Interviewer: The target is an 8-oxo-dGTP diphosphatase from Candidate Phyla bacteria: MGEDSLKVDVVVAVIMNSEGKILLQKRNDPNFPESHGKWEFPGGAVDDGESKEEALQRECREEIDCSVVIERALPKSQKRTWASTAGEQVPVEVYGYECRLAPGSVPKPSNIEVAEIGWFNKEDTQRLDTLPGIVDFLDQIYR

The starting design is a 70-residue minibinder: MSALKALKYLYENVDKMSEEEIKEFLKYIIRKRGADPSQFKVLDKNFEELKEFVKKLGEFYKEELKKLNQ

A model of the two together, with the target as the first chain:
């Protein structure tokens, strides 16, 4: 596995529609019950050799069958450190991008890892069972 | 390396791997999917249970694993 790239960069698409609702997707990973069924932004880890913006587009195409128009990078990333079994620290940084769907796009679950998608206002997201960190990016959008 | 490529390697080689190697691959996969491995009870399984889990996980992704060579 990689190593001087121990740090994991993750990108997420904060996709807004004209009504100010946010697109979220529901995880389909029943072998991992701790995360199965939780709602999250479209996105994923940046692969070797691609930019963050390239990773964002790839993930949106793979997960919801859409390209996005990136409006801006959100100014506050989320930094996390996960301990490994050997006591090593694995730094993770999550970068958010304010996006709109490319014109004419109709998003849909597009790989086995996405069970469902939906459009939610900020208030509705507080009632969803989500992965951590959604509020932090939404606070950068709804100001 | 993508999480799906890591899973392919793990699934194809699980019978040749140590318990620690299996756990390291699973932690990598969990991290690449955006989650903290410390939250997951799968990492508490014994060696035989881990091998069984890997086979089950590979079966879940069977079609996606077939597409990796495109």
């Amino acid at each position: 596995m990689g190593e001087d790239s121990l740090k994991v960069d993750v990108v997420v698409a904060v996709i807004m529609n004209s009504e100010g609702k946010i697109l979220l997707q529901k995880r389909n990973d029943p072998n991992f019950p701790e995360s199965h069924g939780k709602w999250e932004f479209p996105g994923g880890a940046v692969d070797d050799g691609e930019s963050k913006e390239e990773a964002l587009q790839r993930e949106c195409r793979e997960e919801i069958d859409c390209s996005v128009v990136i409006e801006r990078a959100l100014p506050k990333s989320q930094k996390r450190t996960w301990a490994s079994t050997a006591g090593e620290q694995v730094p993770v940084e999550v970068y958010g991008y304010e996006c709109r769907l490319a014109p004419g796009s109709v998003p849909k679950p597009s790989n086995i890892e996405v069970a469902e998608i939906g459009w939610f206002n900020k208030e509705d997201t507080q009632r969803l069972d989500t992965l951590p960190g959604i509020v932090d990016f939404l606070d950068q959008i709804y100001r | 390396m993508s999480a799906l490529k890591a899973l392919k390697y793990l699934y194809e080689n699980v019978d040749k791997m140590s318990e620690e190697e299996i756990k390291e691959f699973l932690k990598y996969i969990i991290r690449k999917r955006g989650a903290d491995p410390s939250q997951f009870k799968v990492l508490d399984k014994n060696f035989e249970e881990l091998k069984e889990f890997v086979k089950k996980l590979g079966e879940f992704y069977k079609e996606e694993l077939k597409k990796l060579n495109q």

Where do they meet?

Designer: The binder's second and third helices and the loop between them cover target loops around Phe32 and Glu113, reaching the strand that carries Trp82. All structures and outcomes here are computed, not measured. Each variant is made from the best so far, the working design.

Interviewer: Binder Lys32 forms a salt bridge with target Asp47, and binder Glu64 touches target Ile112. Would lysine 32 to arginine, with glutamate 64 to aspartate, improve things?

Designer: Probably not; it looks far worse. No reliable pose emerges, so contacts cannot explain why.

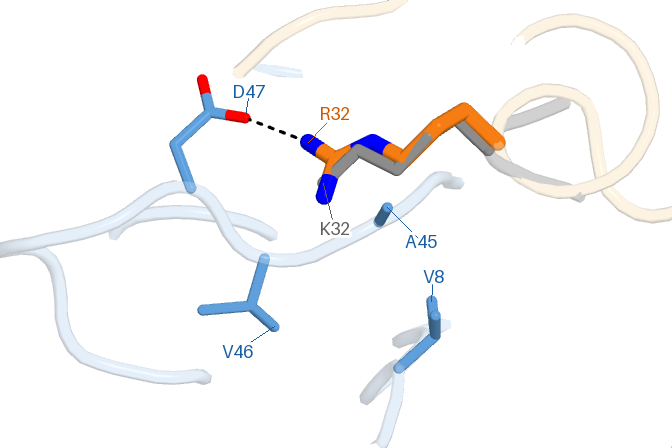
Lysine 32 to arginine near target Ala45 and Asp47, with the old side chain gray, the new orange and the target blue. These views use one predicted model apiece and draw its polar contacts as dashes; the text goes by what most predictions agree on, which may be fewer bonds.

Interviewer: Binder Ala35 only grazes target Trp82. Would alanine 35 to valine bind better or worse?

Designer: Better, by prediction, so it joins the working design. Valine reaches target Leu131, probably adding hydrophobic contact, and binder Asp36 gains a hydrogen bond to the backbone of target Ala83.

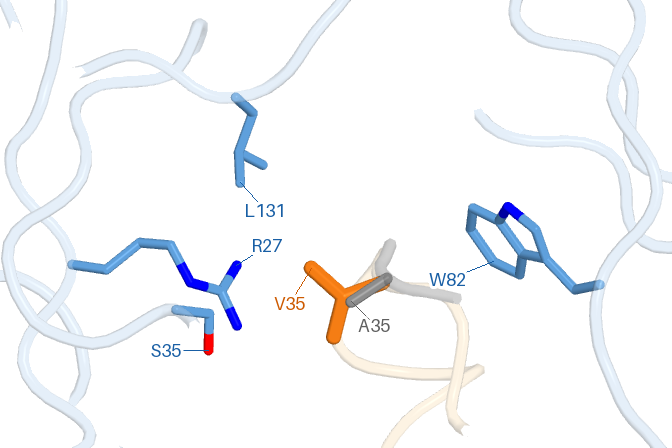
Alanine 35 to valine near target Trp82 and Leu131.

Interviewer: Is replacing those two, valine 35 to serine and aspartate 36 to serine, a predicted improvement?

Designer: No, a step backward. Binder Ser35 hydrogen-bonds to target Arg27, but the pose shifts. Losing the Leu131 and Ala83 contacts may outweigh that bond.

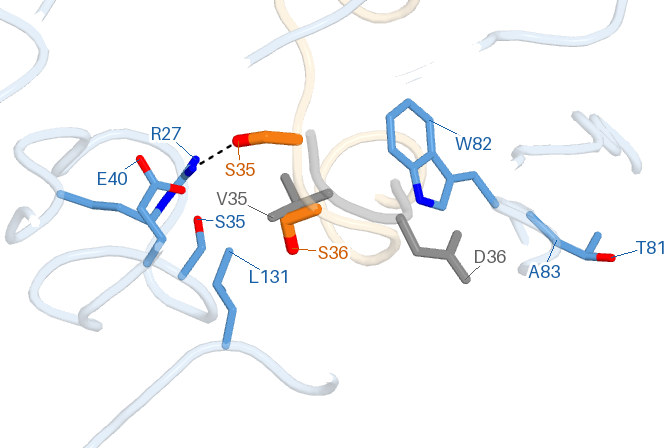
Valine 35 and aspartate 36 to serine near target Arg27, Trp82 and Leu131.

Interviewer: Binder Lys27 hydrogen-bonds to target Ser84's backbone, while binder Gln39 brushes target Glu34. Would lysine 27 to arginine, with glutamine 39 to glutamate, help?

Designer: Probably, yes, and both are carried forward. Arginine keeps the bond and adds contact with target Ala86; glutamate remains peripheral. Arginine's broader tip may help, but the changes are not separated.

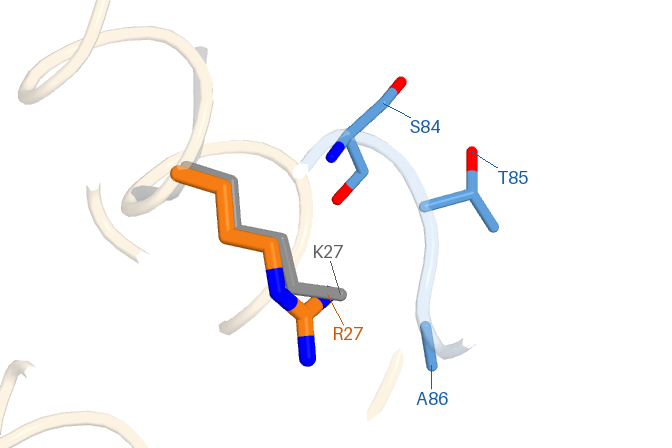
Lysine 27 to arginine near target Ser84 and Ala86.

Interviewer: Binder Phe40 rests on target Phe32 and Glu34; binder Lys56 skims target Asn31. How does phenylalanine 40 to tyrosine, with lysine 56 to histidine, compare?

Designer: It is predicted to be much worse. Tyrosine adds a hydrogen bond to target Ser35, and histidine stays marginal. Binder Val35 loses that serine, so the hydroxyl may disturb neighboring packing.

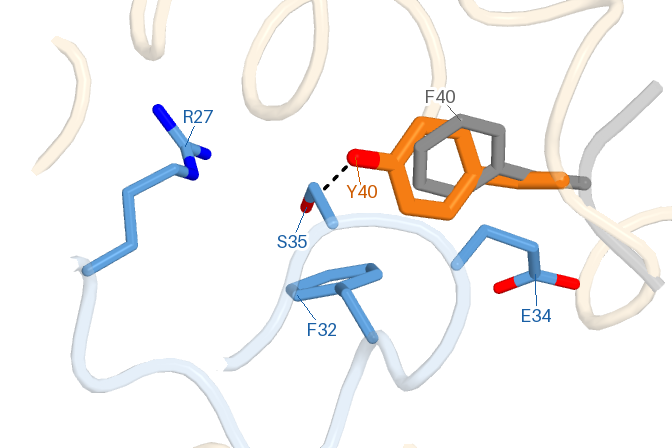
Phenylalanine 40 to tyrosine near target Phe32, Glu34 and Ser35.

Interviewer: Binder Lys32 lies against target Ala45, besides pairing with Asp47. Is lysine 32 to tyrosine an expected improvement?

Designer: No, a large step backward. Tyrosine makes only glancing contacts and the binder moves, plausibly because a neutral ring cannot replace the salt bridge.

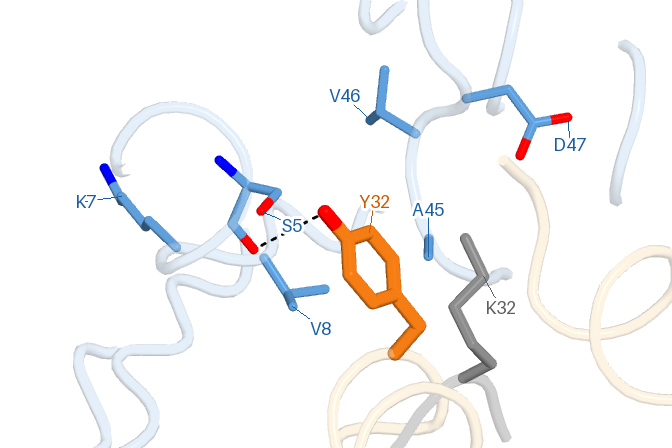
Lysine 32 to tyrosine near target Lys7, Ala45 and Asp47.

Interviewer: Binder Leu57 sits against target Asn31 and Phe32. Would leucine 57 to asparagine help?

Designer: Probably not; it looks far worse. Asparagine hydrogen-bonds to Asn31 but leaves Phe32, whose ring likely needs nonpolar cover.

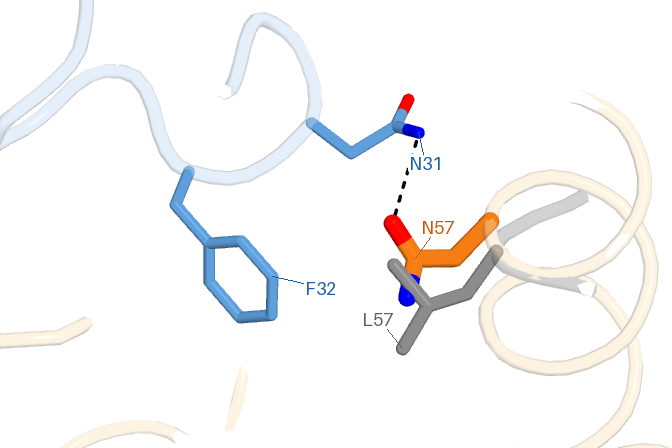
Leucine 57 to asparagine near target Asn31 and Phe32.

Interviewer: Binder Ile30 also touches that ring. Would isoleucine 30 to methionine, with leucine 57 to valine, bind better or worse?

Designer: Far worse, in the model. Both still contact target Phe32, but binder Arg27 and Arg33 lose contacts. Shape may matter as well as hydrophobicity.

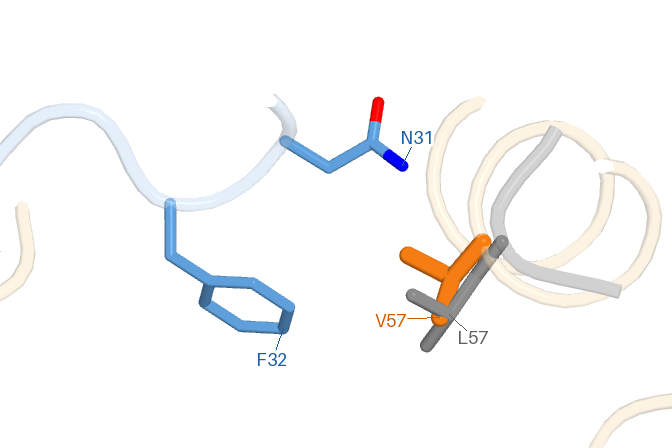
Leucine 57 to valine near target Asn31 and Phe32.

Interviewer: Binder Glu24 grazes target Thr85, and binder Val42 touches target Phe32. Is glutamate 24 to aspartate, with valine 42 to isoleucine, a predicted improvement?

Designer: No, roughly equal, so neither is kept. Aspartate settles against Thr85 while isoleucine loses steady contact. The effects could be small or could cancel.

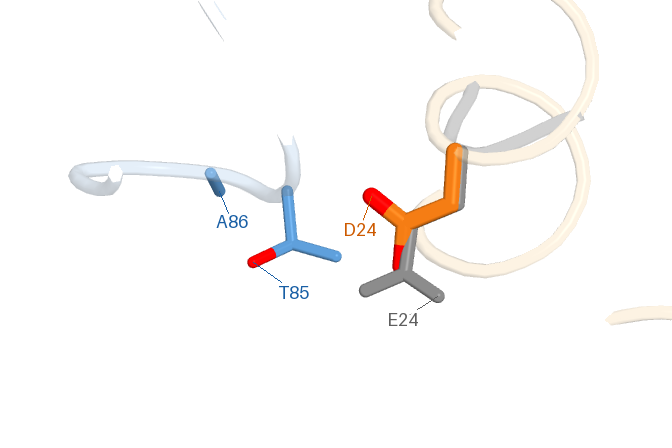
Glutamate 24 to aspartate near target Thr85 and Ala86.

Interviewer: Binder Asp36 lies on target Trp82 and bonds to Ala83's backbone. Would aspartate 36 to asparagine help?

Designer: Probably not; it looks much worse. Asparagine keeps Trp82, but both it and binder Arg31 lose their bonds to Ala83. A charged carboxylate is likely the better partner for that backbone.

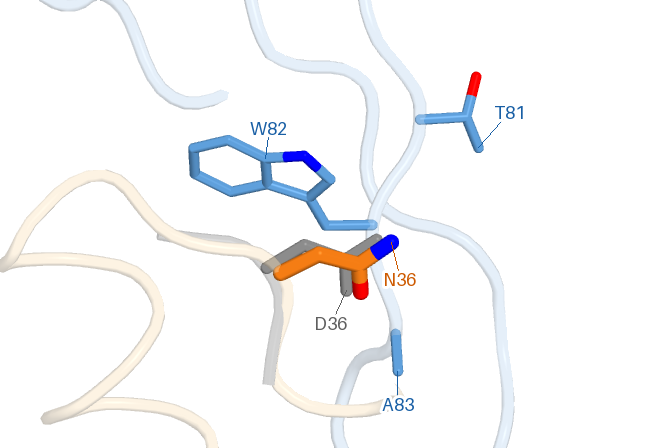
Aspartate 36 to asparagine near target Trp82 and Ala83.

Interviewer: Binder Phe60 covers target Pro30 and Ile112; binder Tyr61 touches Ile112 and hydrogen-bonds to target Glu113. How does phenylalanine 60 to tyrosine, with tyrosine 61 to arginine, fare?

Designer: Worse, by prediction, despite a new hydrogen bond from position 60 to target Asn28 and a salt bridge from 61 to Glu113. The contacts offer no clear explanation.

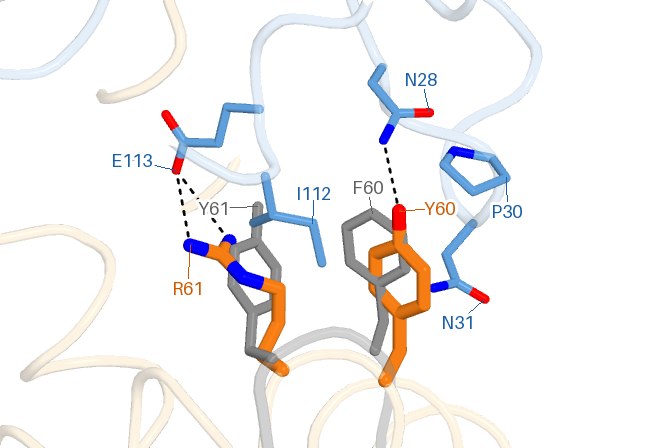
Phenylalanine 60 to tyrosine and tyrosine 61 to arginine near target Asn28, Ile112 and Glu113.

Interviewer: Binder Arg33 forms salt bridges with target Asp29 and Glu113, and binder Glu64 touches target Ile112. Is arginine 33 to tryptophan, with glutamate 64 to lysine, an expected improvement?

Designer: No, a major setback. Tryptophan hardly reaches the target and the pose shifts. Lysine pairs with Glu113, but apparently cannot substitute for an arginine engaging both acids.

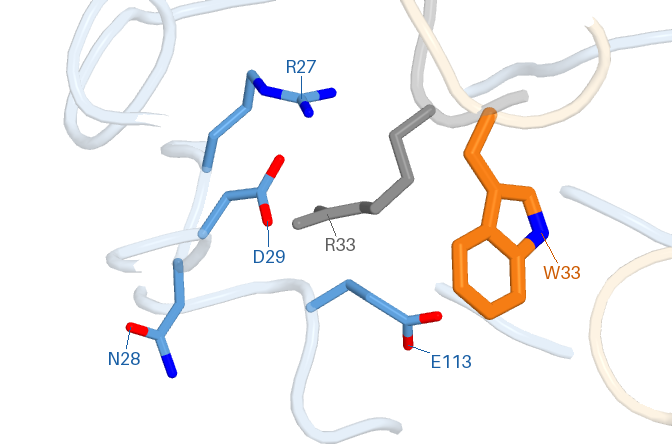
Arginine 33 to tryptophan near target Arg27, Asp29 and Glu113.

Interviewer: Would lengthening the binder's link to target Trp82 and Ala83, aspartate 36 to glutamate, help?

Designer: Probably not; it looks far worse. Glutamate trades both for target Leu131, and the binder moves. Charge alone seems insufficient; the length must fit too.

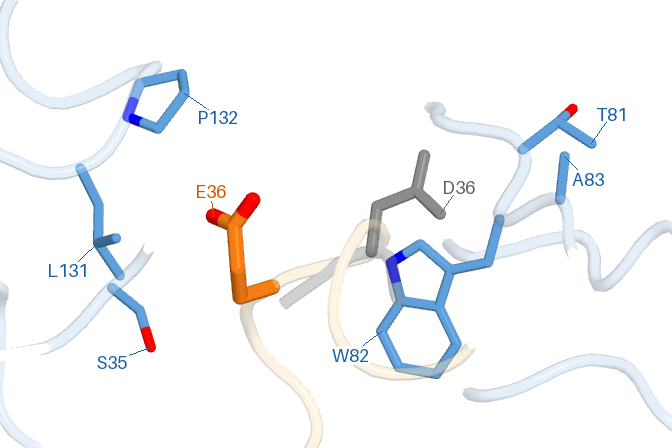
Aspartate 36 to glutamate near target Trp82, Ala83 and Leu131.

Interviewer: Binder Val35 nestles against target Ser35 and Leu131. Would valine 35 to glutamate bind better or worse?

Designer: Much worse, the model suggests. A salt bridge to target Arg27 replaces both contacts. As with serine, a polar bond seems a poor exchange for nonpolar packing.

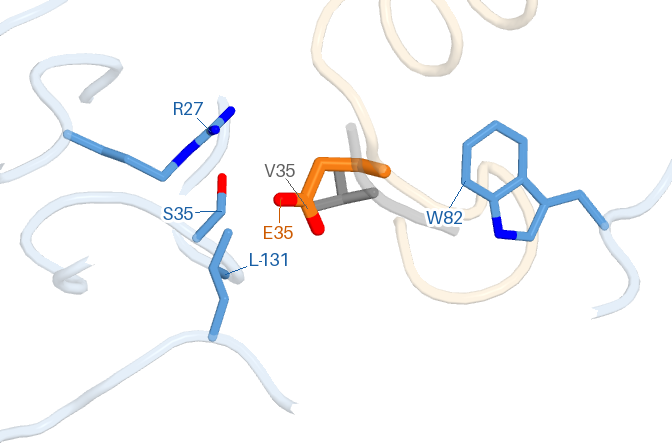
Valine 35 to glutamate near target Arg27, Ser35 and Leu131.

Interviewer: Binder Glu64 leans on target Ile112. Is glutamate 64 to alanine a predicted improvement?

Designer: No, about equal, and the working design stays. Alanine has no lasting contact, so this one seems dispensable. That casts suspicion on the changes at 32 and 33 in the earlier pairs, without proving it.

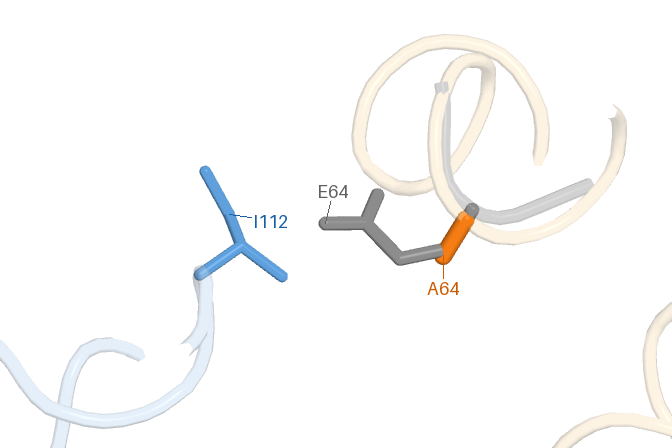
Glutamate 64 to alanine near target Ile112.

Interviewer: Binder Lys32 pairs with target Asp47, and binder Pro37 touches target Ala83. Would lysine 32 to asparagine, with proline 37 to lysine, help?

Designer: Probably not; it looks far worse. The salt bridge disappears, the new lysine meets target Trp82, and the pose changes. Lost charge at 32 or lost loop rigidity at 37 could be responsible.

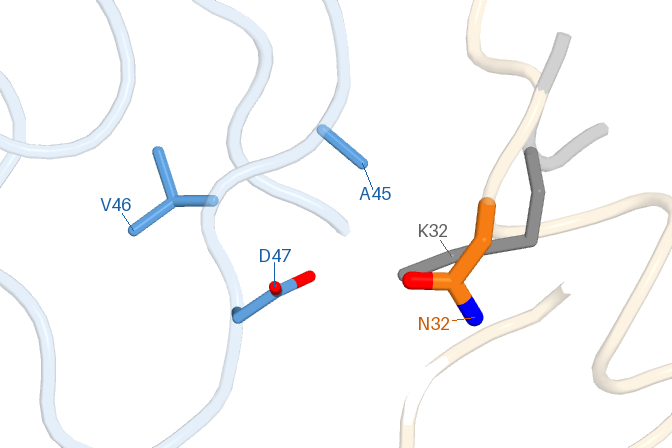
Lysine 32 to asparagine near target Ala45 and Asp47.

Interviewer: Binder Val42 touches target Phe32, and binder Tyr61 bonds to target Glu113. How does valine 42 to isoleucine, with tyrosine 61 to phenylalanine, compare?

Designer: It is predicted to be far worse. Isoleucine again loses contact; phenylalanine keeps the packing but lacks the hydrogen bond. Since isoleucine was tolerated in another pair, the missing hydroxyl is the likelier cause.

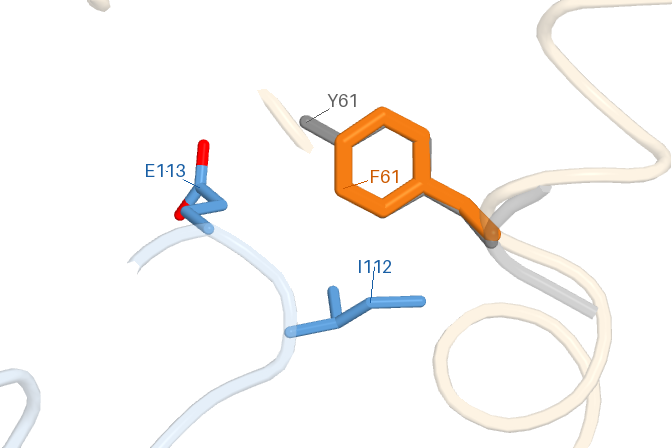
Tyrosine 61 to phenylalanine near target Ile112 and Glu113.

Interviewer: Binder Arg27 engages target Ser84 and Ala86, and binder Glu64 meets target Ile112. Is arginine 27 to lysine, with glutamate 64 to valine, an expected improvement?

Designer: No, a large step backward. Lysine leaves both partners for a salt bridge with target Glu88, and valine just brushes Ile112. Since position 64 tolerates alanine, losing arginine probably matters more.

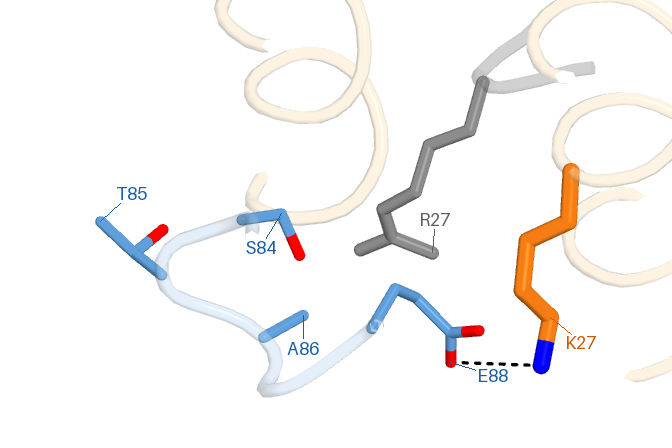
Arginine 27 to lysine near target Ser84, Ala86 and Glu88.

Interviewer: Binder Ile30 rests on target Phe32. Would isoleucine 30 to phenylalanine help?

Designer: Probably not; it looks much worse. The rings touch, but the pose shifts and binder Arg31 leaves target Trp82 and Ala83. The extra bulk may displace the helix.

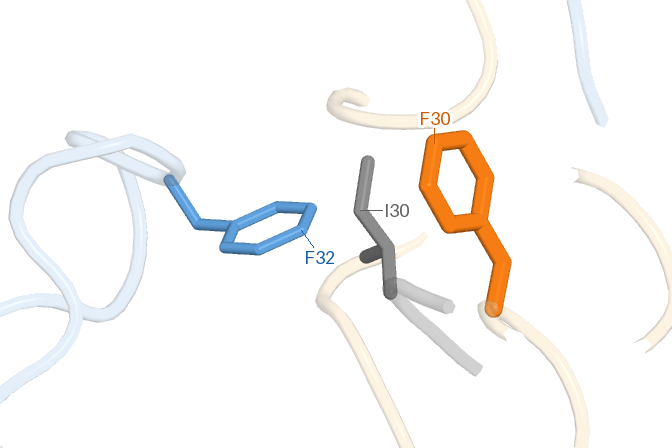
Isoleucine 30 to phenylalanine near target Phe32.

Interviewer: Which design comes out best?

Designer: The one combining alanine 35 to valine, lysine 27 to arginine and glutamine 39 to glutamate. It has a confidently modelled interface and is predicted to bind far better than the start: MSALKALKYLYENVDKMSEEEIKEFLRYIIRKRGVDPSEFKVLDKNFEELKEFVKKLGEFYKEELKKLNQ

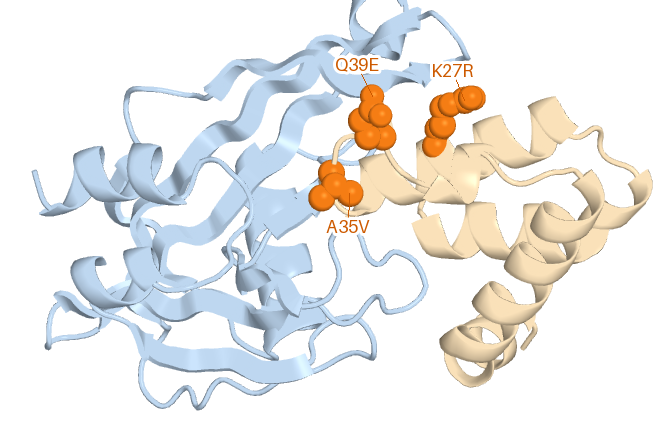
The final complex, with the target pale blue, the binder pale orange and the changed side chains as orange spheres.

Interviewer: What does this target want from a binder?

Designer: The predictions favor nonpolar cover for target Phe32, supplied by binder Ile30, Phe40, Phe53 and Leu57, and valine at binder position 35 against target Leu131. Binder Phe60 and Tyr61 cover target Ile112, with tyrosine's hydroxyl reaching Glu113.

They also favor well-placed charges: binder Lys32 at target Asp47, and binder Arg33 between target Asp29 and Glu113. Along the target strand from Trp82 to Ser84, they favor backbone hydrogen bonds from binder Arg27, Arg31 and Asp36. Binder Glu64 appears dispensable.

They argue against a bulky ring at binder position 30, polar residues at 35 or 57, and even close substitutes for aspartate at 36. A new hydrogen bond or salt bridge is no sure gain, especially when it costs existing packing.